Student: The target is bacterial small ribosomal subunit protein uS8: MAHTDPIADMLTRIRNGAQRKKTSISFPASKLKLDVVRLLKEHGFVSSYEITEQDKKHTVTISLAMDGKRPVINGLDRISKPGQRSYVAVDELKHYRKRNHLTIISTSSGVMSTFQAIQNKTGGELICTIW

The starting design is a 90-residue minibinder: SRIERLLRLISRVLIKQAKDFSPREKRIIHYFLEEIYEEVTDKHPDFSNEELVEYFLESLRERFEKNGINRDDFLRELRRRLRELLKELN

Computed backbone of the complex, before any changes:
């Protein structure tokens, strides 16, 4: 039985919504989730997002970027999981680059793409990849 | 290296100035940034700072043209900002 993984839950909601061609998806907010969403927007997978509050609970709603009536996102995978964290040294980062993929890494300097991490010469924990 | 540092700086300027581009345009820009980084570091490690900026701007213009992106005012402003950056590195 898998342990609770809020990032995996978010990615599953996004994947299911994209497969059903939904234009928006909501989930509980967190710092790491918002960092991932910020990068998705910067890289053109999300068109916009907003945060709302009800009863001291924060919800983020993202609008998926669309190519016509079809979401741009083709897939998303969780890399690091509870019980199997994937830390990668800077010297190994280029082995995790995939053409036309956005791979997200959590570093001591913040959450960024693996390309940005290579440029900044910093390693970290691989979070997910989007294509 | 000097080339890698300059590429990092000019990439950040481009991303910041393109923050309101469409999702498709943003994807094109990020793919361009990865390709130009690899090309320059592999094939042009001895570019001067000025040669790199000119190569970057012309390559970006060509990528916009190839993809039907008409943003001449953006390219003009980007040139101005990158020229300003070069002055600060002296």
């Amino acid at each position: 039985m898998a342990h609770t993984d809020p990032i995996a839950d978010m990615l599953t909601r996004i994947r299911n919504g994209a497969q059903r061609k939904k234009t928006s998806i909501s989930f509980p907010a967190s710092k790491l989730k918002l960092d991932v969403v910020r990068l998705l927007k910067e890289h053109g997978f999300v068109s916009s997002y907003e945060i709302t509050e009800q009863d001291k609970k924060h919800t983020v709603t993202i609008s998926l970027a669309m190519d016509g009536k079809r979401p741009v996102i083709n897939g998303l995978d969780r890399i690091s999981k509870p019980g199997q964290r994937s830390y990668v040294a800077v010297d190994e980062l280029k082995h995790y680059r995939k053409r036309n993929h956005l791979t997200i890494i959590s570093t001591s300097s913040g959450v960024m793409s693996t390309f940005q991490a290579i440029q900044n010469k910093t390693g970290g924990e691989l979070i997910c990849t989007i294509w | 290296s000097r080339i890698e540092r300059l590429l990092r700086l000019i990439s950040r300027v481009l991303i910041k100035q393109a923050k309101d581009f469409s999702p498709r345009e943003k994807r094109i820009i990020h793919y361009f940034l990865e390709e130009i980084y690899e090309e320059v570091t592999d094939k042009h490690p001895d570019f001067s700072n000025e040669e790199l900026v000119e190569y970057f701007l012309e390559s970006l213009r060509e990528r916009f043209e190839k993809n039907g992106i008409n943003r001449d005012d953006f390219l003009r402003e980007l040139r101005r900002r990158l020229r300003e950056l070069l002055k600060e590195l002296n």

How does it sit?

Tutor: Every structure and binding effect here is computed, not measured. The binder's second helix makes most of the contact. Its Pro23 and Arg27 lie against the target's Gly44 loop, His30 against Glu42 and His43, and Tyr37 against Phe115 and Gln119, while Glu34 forms a salt bridge with Arg97. The first helix reaches the target's Glu42, Gln119 and Lys121.

Student: Mutations are all in the binder. Do asparagine in place of His30, glutamate in place of Arg61 and glutamate in place of Asp73 help or hinder?

Tutor: They hinder predicted binding. Asn30 keeps the hydrogen bond to the target's Glu42 backbone and adds one to His43, but stops packing against Glu42, perhaps for want of a ring. The other positions make no lasting contact.

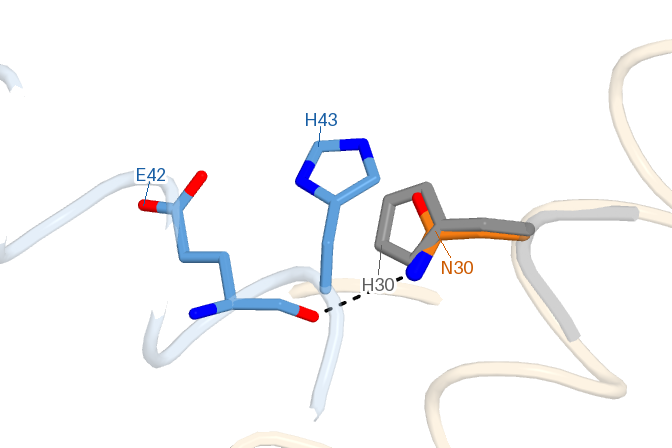
Asparagine (orange) in place of His30 (gray), beside target Glu42 and His43 (blue). Here and below, any dashes link polar atoms that lie close in one sampled model; some don't hold up in repeat predictions, and the text doesn't count them.

Student: Is the mutant with asparagine in place of Arg8 and glutamine in place of Glu34 a downgrade?

Tutor: Yes, a predicted downgrade. Asn8 still touches the target's Gln119, and Leu33 settles against Phe115, but neutral Gln34 loses the salt bridge to Arg97, the likeliest cost.

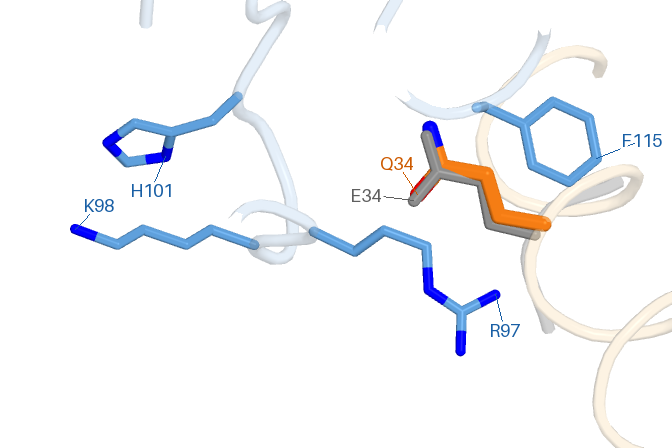
Glutamine in place of Glu34, near target Arg97 and Phe115.

Student: Do threonine in place of Pro23, methionine in place of Arg27 and asparagine in place of Tyr37 push affinity up or down?

Tutor: Far down, in the prediction, with no reliable placement. Pro23 had rested on the target's Gly44, Ser47 and Ala65, Arg27 had hydrogen-bonded to Gly44's backbone, and Tyr37 had covered Phe115. Any of these could matter.

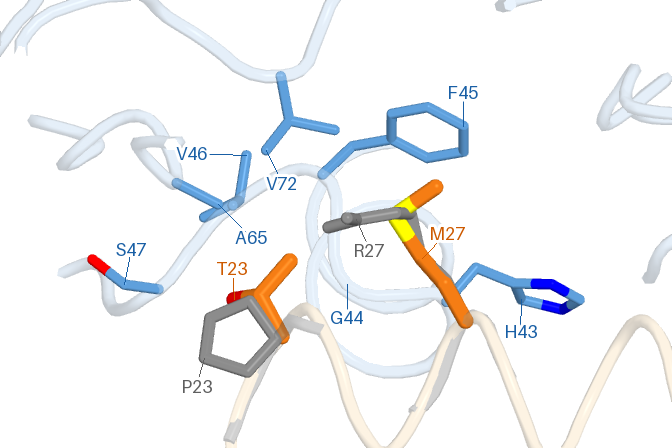
Methionine in place of Arg27 and threonine in place of Pro23, overlaid on the earlier pose near target Gly44, Ser47 and Val72.

Student: Would proline in place of Lys26 and lysine in place of Leu33 bind less well?

Tutor: Yes, far less well, by prediction, and the pose is uncertain. Proline removes a positive charge near the target's Lys41 but may disrupt the helix, while Lys33 puts charge where leucine grazed the target's hydrophobic Phe115.

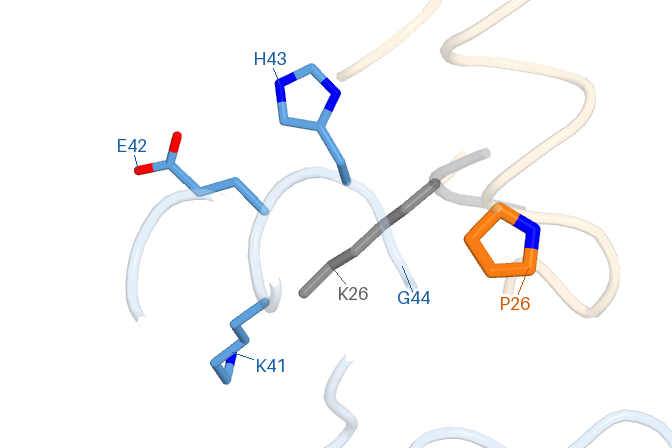
Proline in place of Lys26, near target Lys41 and Glu42.

Student: Would aspartate in place of Arg5 and valine in place of Ile15 loosen the hold?

Tutor: No, the modelled hold tightens, making this the best design so far. Val15 meets the target's Glu42 as isoleucine did, and position 5 has no steady partner before or after, so the contacts don't explain it.

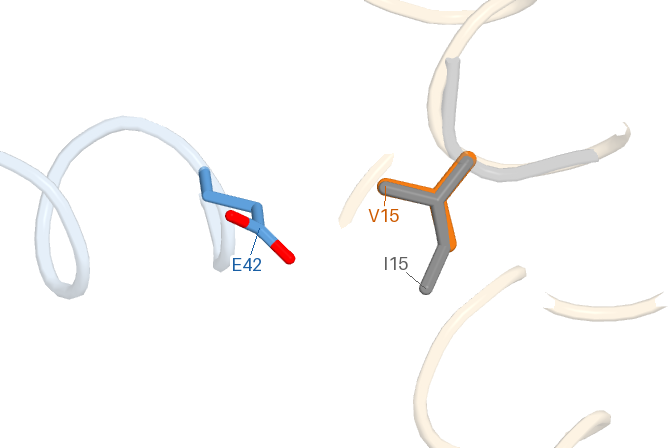
Valine in place of Ile15, beside target Glu42.

Student: Building on that, do tyrosine in place of Lys26, aspartate in place of His30 and leucine in place of Tyr37 improve binding?

Tutor: No, predicted binding is much worse, without a trustworthy pose. Asp30 may be repelled by the target's Glu42, where histidine fitted, and Leu37 offers Phe115 no aromatic ring.

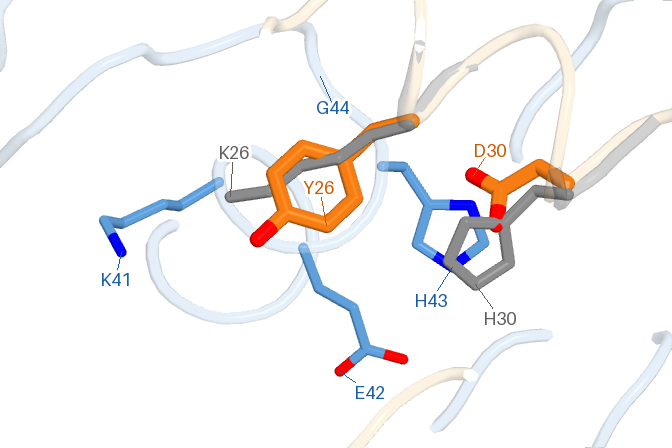
Aspartate in place of His30 and tyrosine in place of Lys26, overlaid on the earlier pose near target Lys41, Glu42 and His43.

Student: What is the verdict on tyrosine in place of Glu4 and aspartate in place of Glu34?

Tutor: A large predicted hindrance. Position 4 loses its light touch on the target's Lys121. Asp34 stays against Phe115, but its salt bridge with Arg97 gives way to a backbone hydrogen bond, suggesting that reach matters alongside charge.

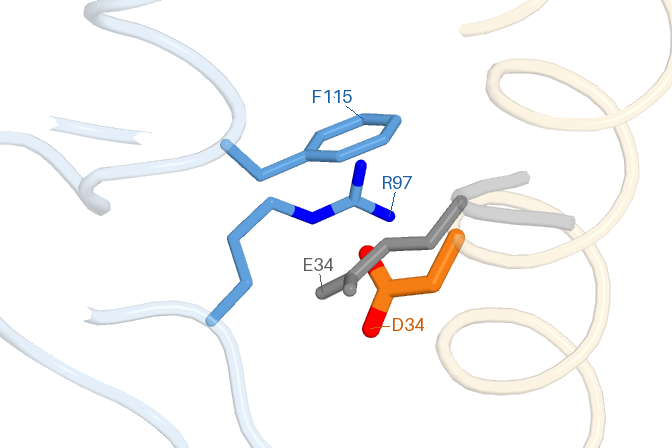
Aspartate in place of Glu34, near target Arg97 and Phe115.

Student: Do glutamine in place of Glu4, glutamate in place of Arg8 and asparagine in place of Arg27 make a downgrade?

Tutor: Yes, a steep one, as computed. Shorter Asn27 bonds to the target's His43 backbone instead of Gly44's, though it still touches Val72. Glu8 stays on Gln119 and Tyr31 gains a bond to Asn100's backbone, but Gln4 leaves Lys121 and Val15 leaves Glu42.

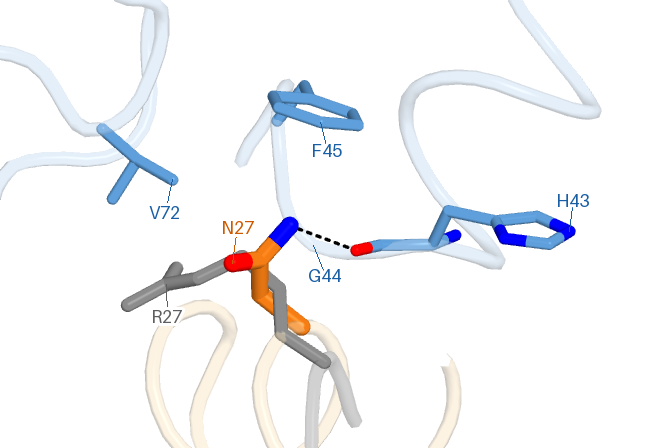
Asparagine in place of Arg27, near target His43, Gly44 and Val72.

Student: Which way does affinity go with histidine in place of Lys26, leucine in place of Arg27 and serine in place of Tyr37?

Tutor: Sharply down, the prediction says, with no dependable pose. Leucine's side chain cannot hydrogen-bond to the target's Gly44, and serine is probably too small to cover Phe115.

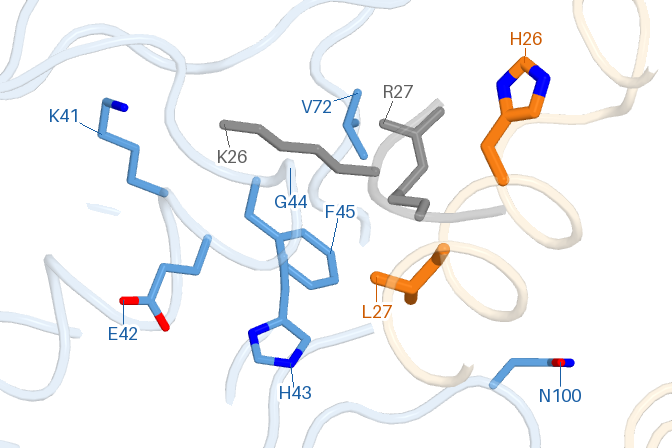
Leucine in place of Arg27 and histidine in place of Lys26, near target Lys41, Gly44 and Val72.

Student: Would proline in place of Glu4, arginine in place of Pro23 and tyrosine in place of Arg27 bind less well?

Tutor: Yes, far less well in the model, which finds no convincing placement. Arg23 and Tyr27 may crowd the target's Gly44 loop, and Pro4 could disturb the binder's first helix.

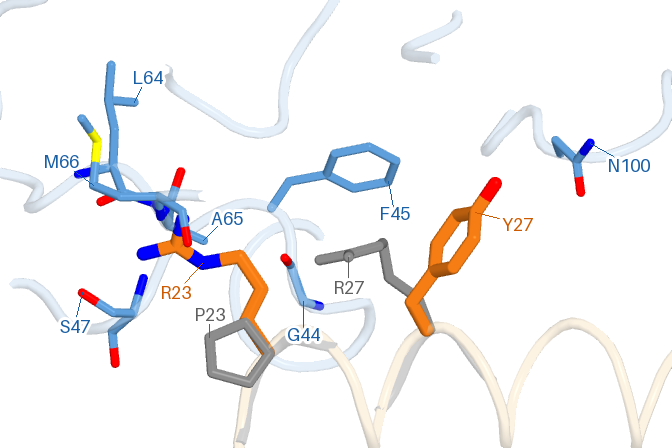
Tyrosine in place of Arg27 and arginine in place of Pro23, overlaid on the earlier pose near target Gly44, Ser47 and Ala65.

Student: Would phenylalanine in place of Arg8, glutamate in place of Arg27 and asparagine in place of His30 loosen the hold?

Tutor: Yes, the predicted hold loosens greatly, leaving the pose unclear. Glutamate cannot donate arginine's hydrogen bond to the target's Gly44, and Phe8 brings a bulky ring to polar Gln119.

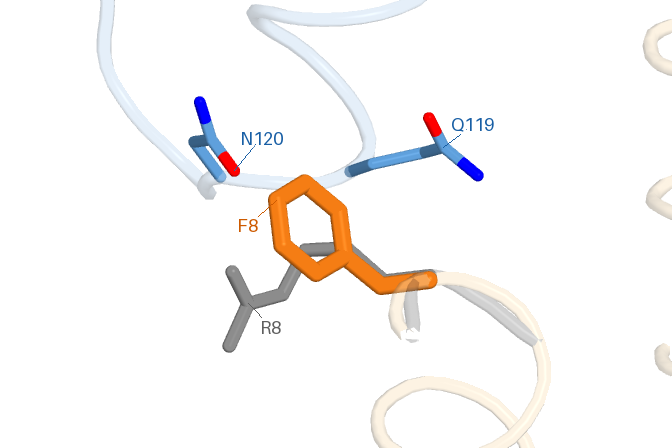
Phenylalanine in place of Arg8, overlaid on the earlier pose near target Gln119 and Asn120.

Student: Do alanine in place of Arg8, aspartate in place of Glu38 and valine in place of Thr41 improve binding?

Tutor: Yes, predicted binding rises, and all three carry forward. Asp38 forms a salt bridge with the target's Arg97, which glutamate only brushed, and Asp5 now pairs with Lys121. These may outweigh Tyr37 leaving Gln119. Ala8 still meets Gln119, and Val41 has no steady partner.

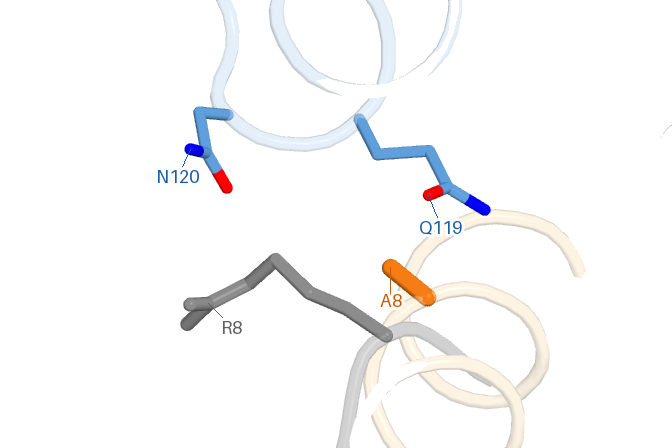
Alanine in place of Arg8, near target Gln119 and Asn120.

Student: Do threonine in place of Ser11, lysine in place of Arg12 and glutamine in place of Tyr31 help or hinder?

Tutor: They help, as modelled, and this becomes the best design so far. Thr11 keeps serine's hydrogen bond to the target's Gln119 and adds packing, plausibly through its methyl group. Glu35 gains a salt bridge with Arg99. Lys12 skims Asn120 as arginine did, while Gln31 gives up most of tyrosine's contact with Asn100.

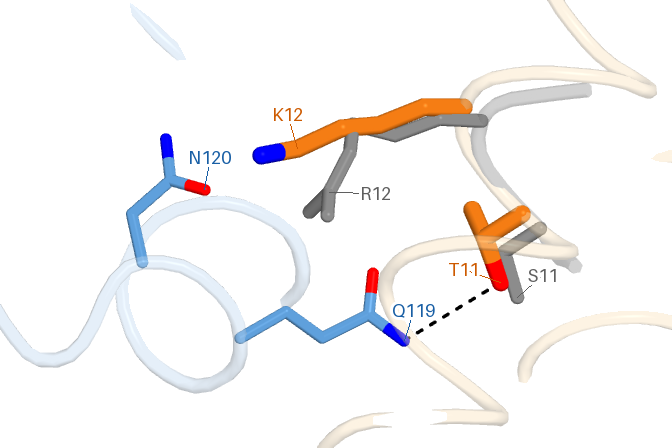
Threonine in place of Ser11 and lysine in place of Arg12, near target Gln119 and Asn120.

Student: Are asparagine in place of His30 and tyrosine in place of Leu33 a step down?

Tutor: Yes, a predicted step down. Tyr33 lies more fully against the target's Phe115, and Arg27 gains contacts with His43, Phe45 and Asn100. However, Asn30 and Lys26 stop packing against Glu42, and Thr11 loses Gln119, which seems to cost more.

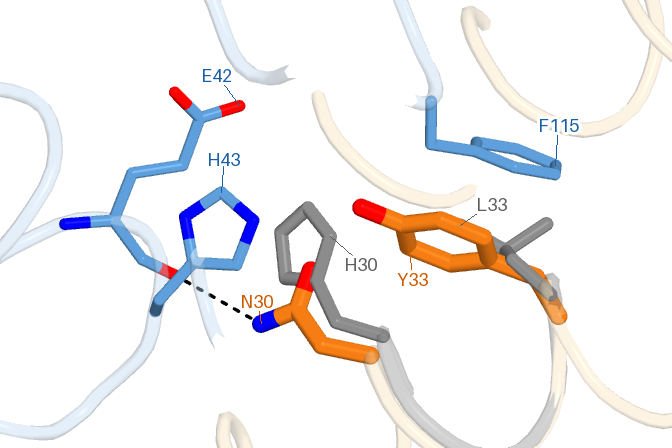
Asparagine in place of His30 and tyrosine in place of Leu33, near target Glu42, His43 and Phe115.

Student: Do arginine in place of Gln31 and aspartate in place of Glu35 raise or lower affinity?

Tutor: Neither, it seems from the prediction, so they are not kept. Arg31 adds a hydrogen bond to the target's Asn100 without evident benefit, and Asp35 preserves the salt bridge with Arg99.

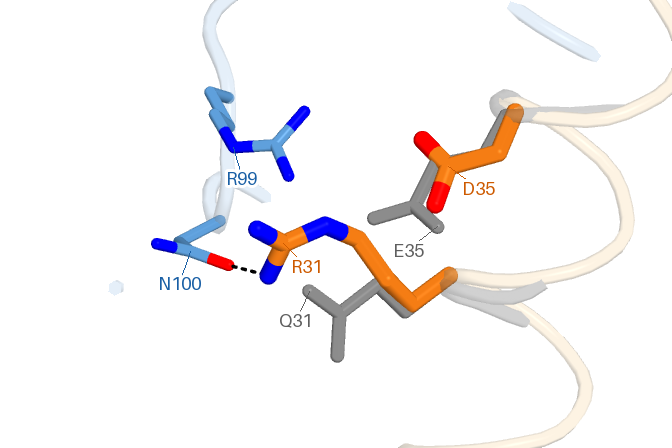
Arginine in place of Gln31 and aspartate in place of Glu35, near target Arg99 and Asn100.

Student: Would glutamate in place of Lys12, leucine in place of Arg27 and lysine in place of Glu34 bind less well?

Tutor: Yes, far less well, as computed, with no credible pose. Lys34 would face the like charge of the target's Arg97, and Leu27 forfeits the side-chain bond to Gly44.

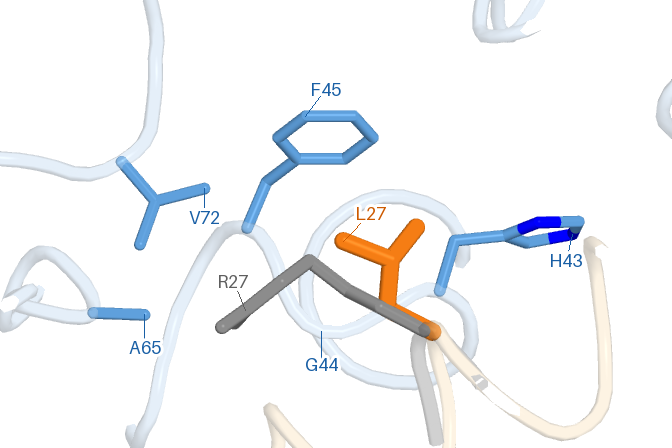
Leucine in place of Arg27, overlaid on the earlier pose near target Gly44 and Val72.

Student: Which design is best overall?

Tutor: The one carrying Asp5, Ala8, Thr11, Lys12, Val15, Gln31, Asp38 and Val41. It has a confidently modelled interface and is predicted to bind far better than the start: SRIEDLLALITKVLVKQAKDFSPREKRIIHQFLEEIYDEVVDKHPDFSNEELVEYFLESLRERFEKNGINRDDFLRELRRRLRELLKELN

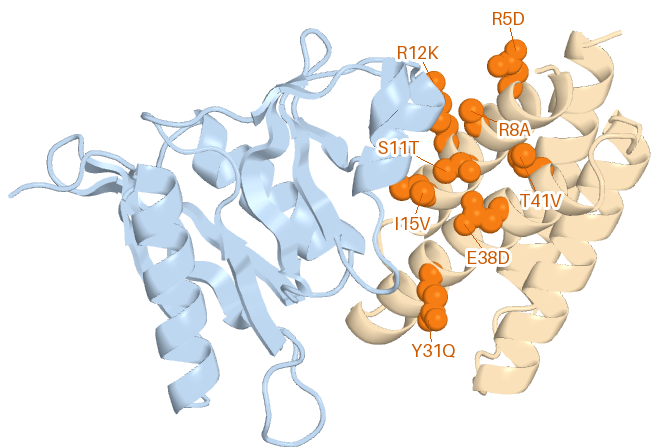
The final complex, target pale blue and binder pale orange, with side chains that differ from the start as orange spheres.

Student: What does this target want from a binder?

Tutor: Mutations always came in groups, so individual roles are inferred. The predictions favor keeping the second helix's core: compact Pro23 and long, hydrogen-bonding Arg27 at the target's Gly44 loop, His30's ring at Glu42 and His43, and aromatic Tyr37 on Phe115. They favor acids facing the target's positive charges: Glu34 and Asp38 for Arg97, either acid at 35 for Arg99, and Asp5 for Lys121. Small Ala8 and Thr11 suit the target's Gln119.

They disfavor shortening, neutralizing or reversing Glu34, and putting proline within the contact helices. Every mutant replacing Pro23, Lys26, Arg27, His30 or Tyr37 is predicted to bind worse, so even Lys26, despite the like charge of the target's Lys41, looks worth keeping.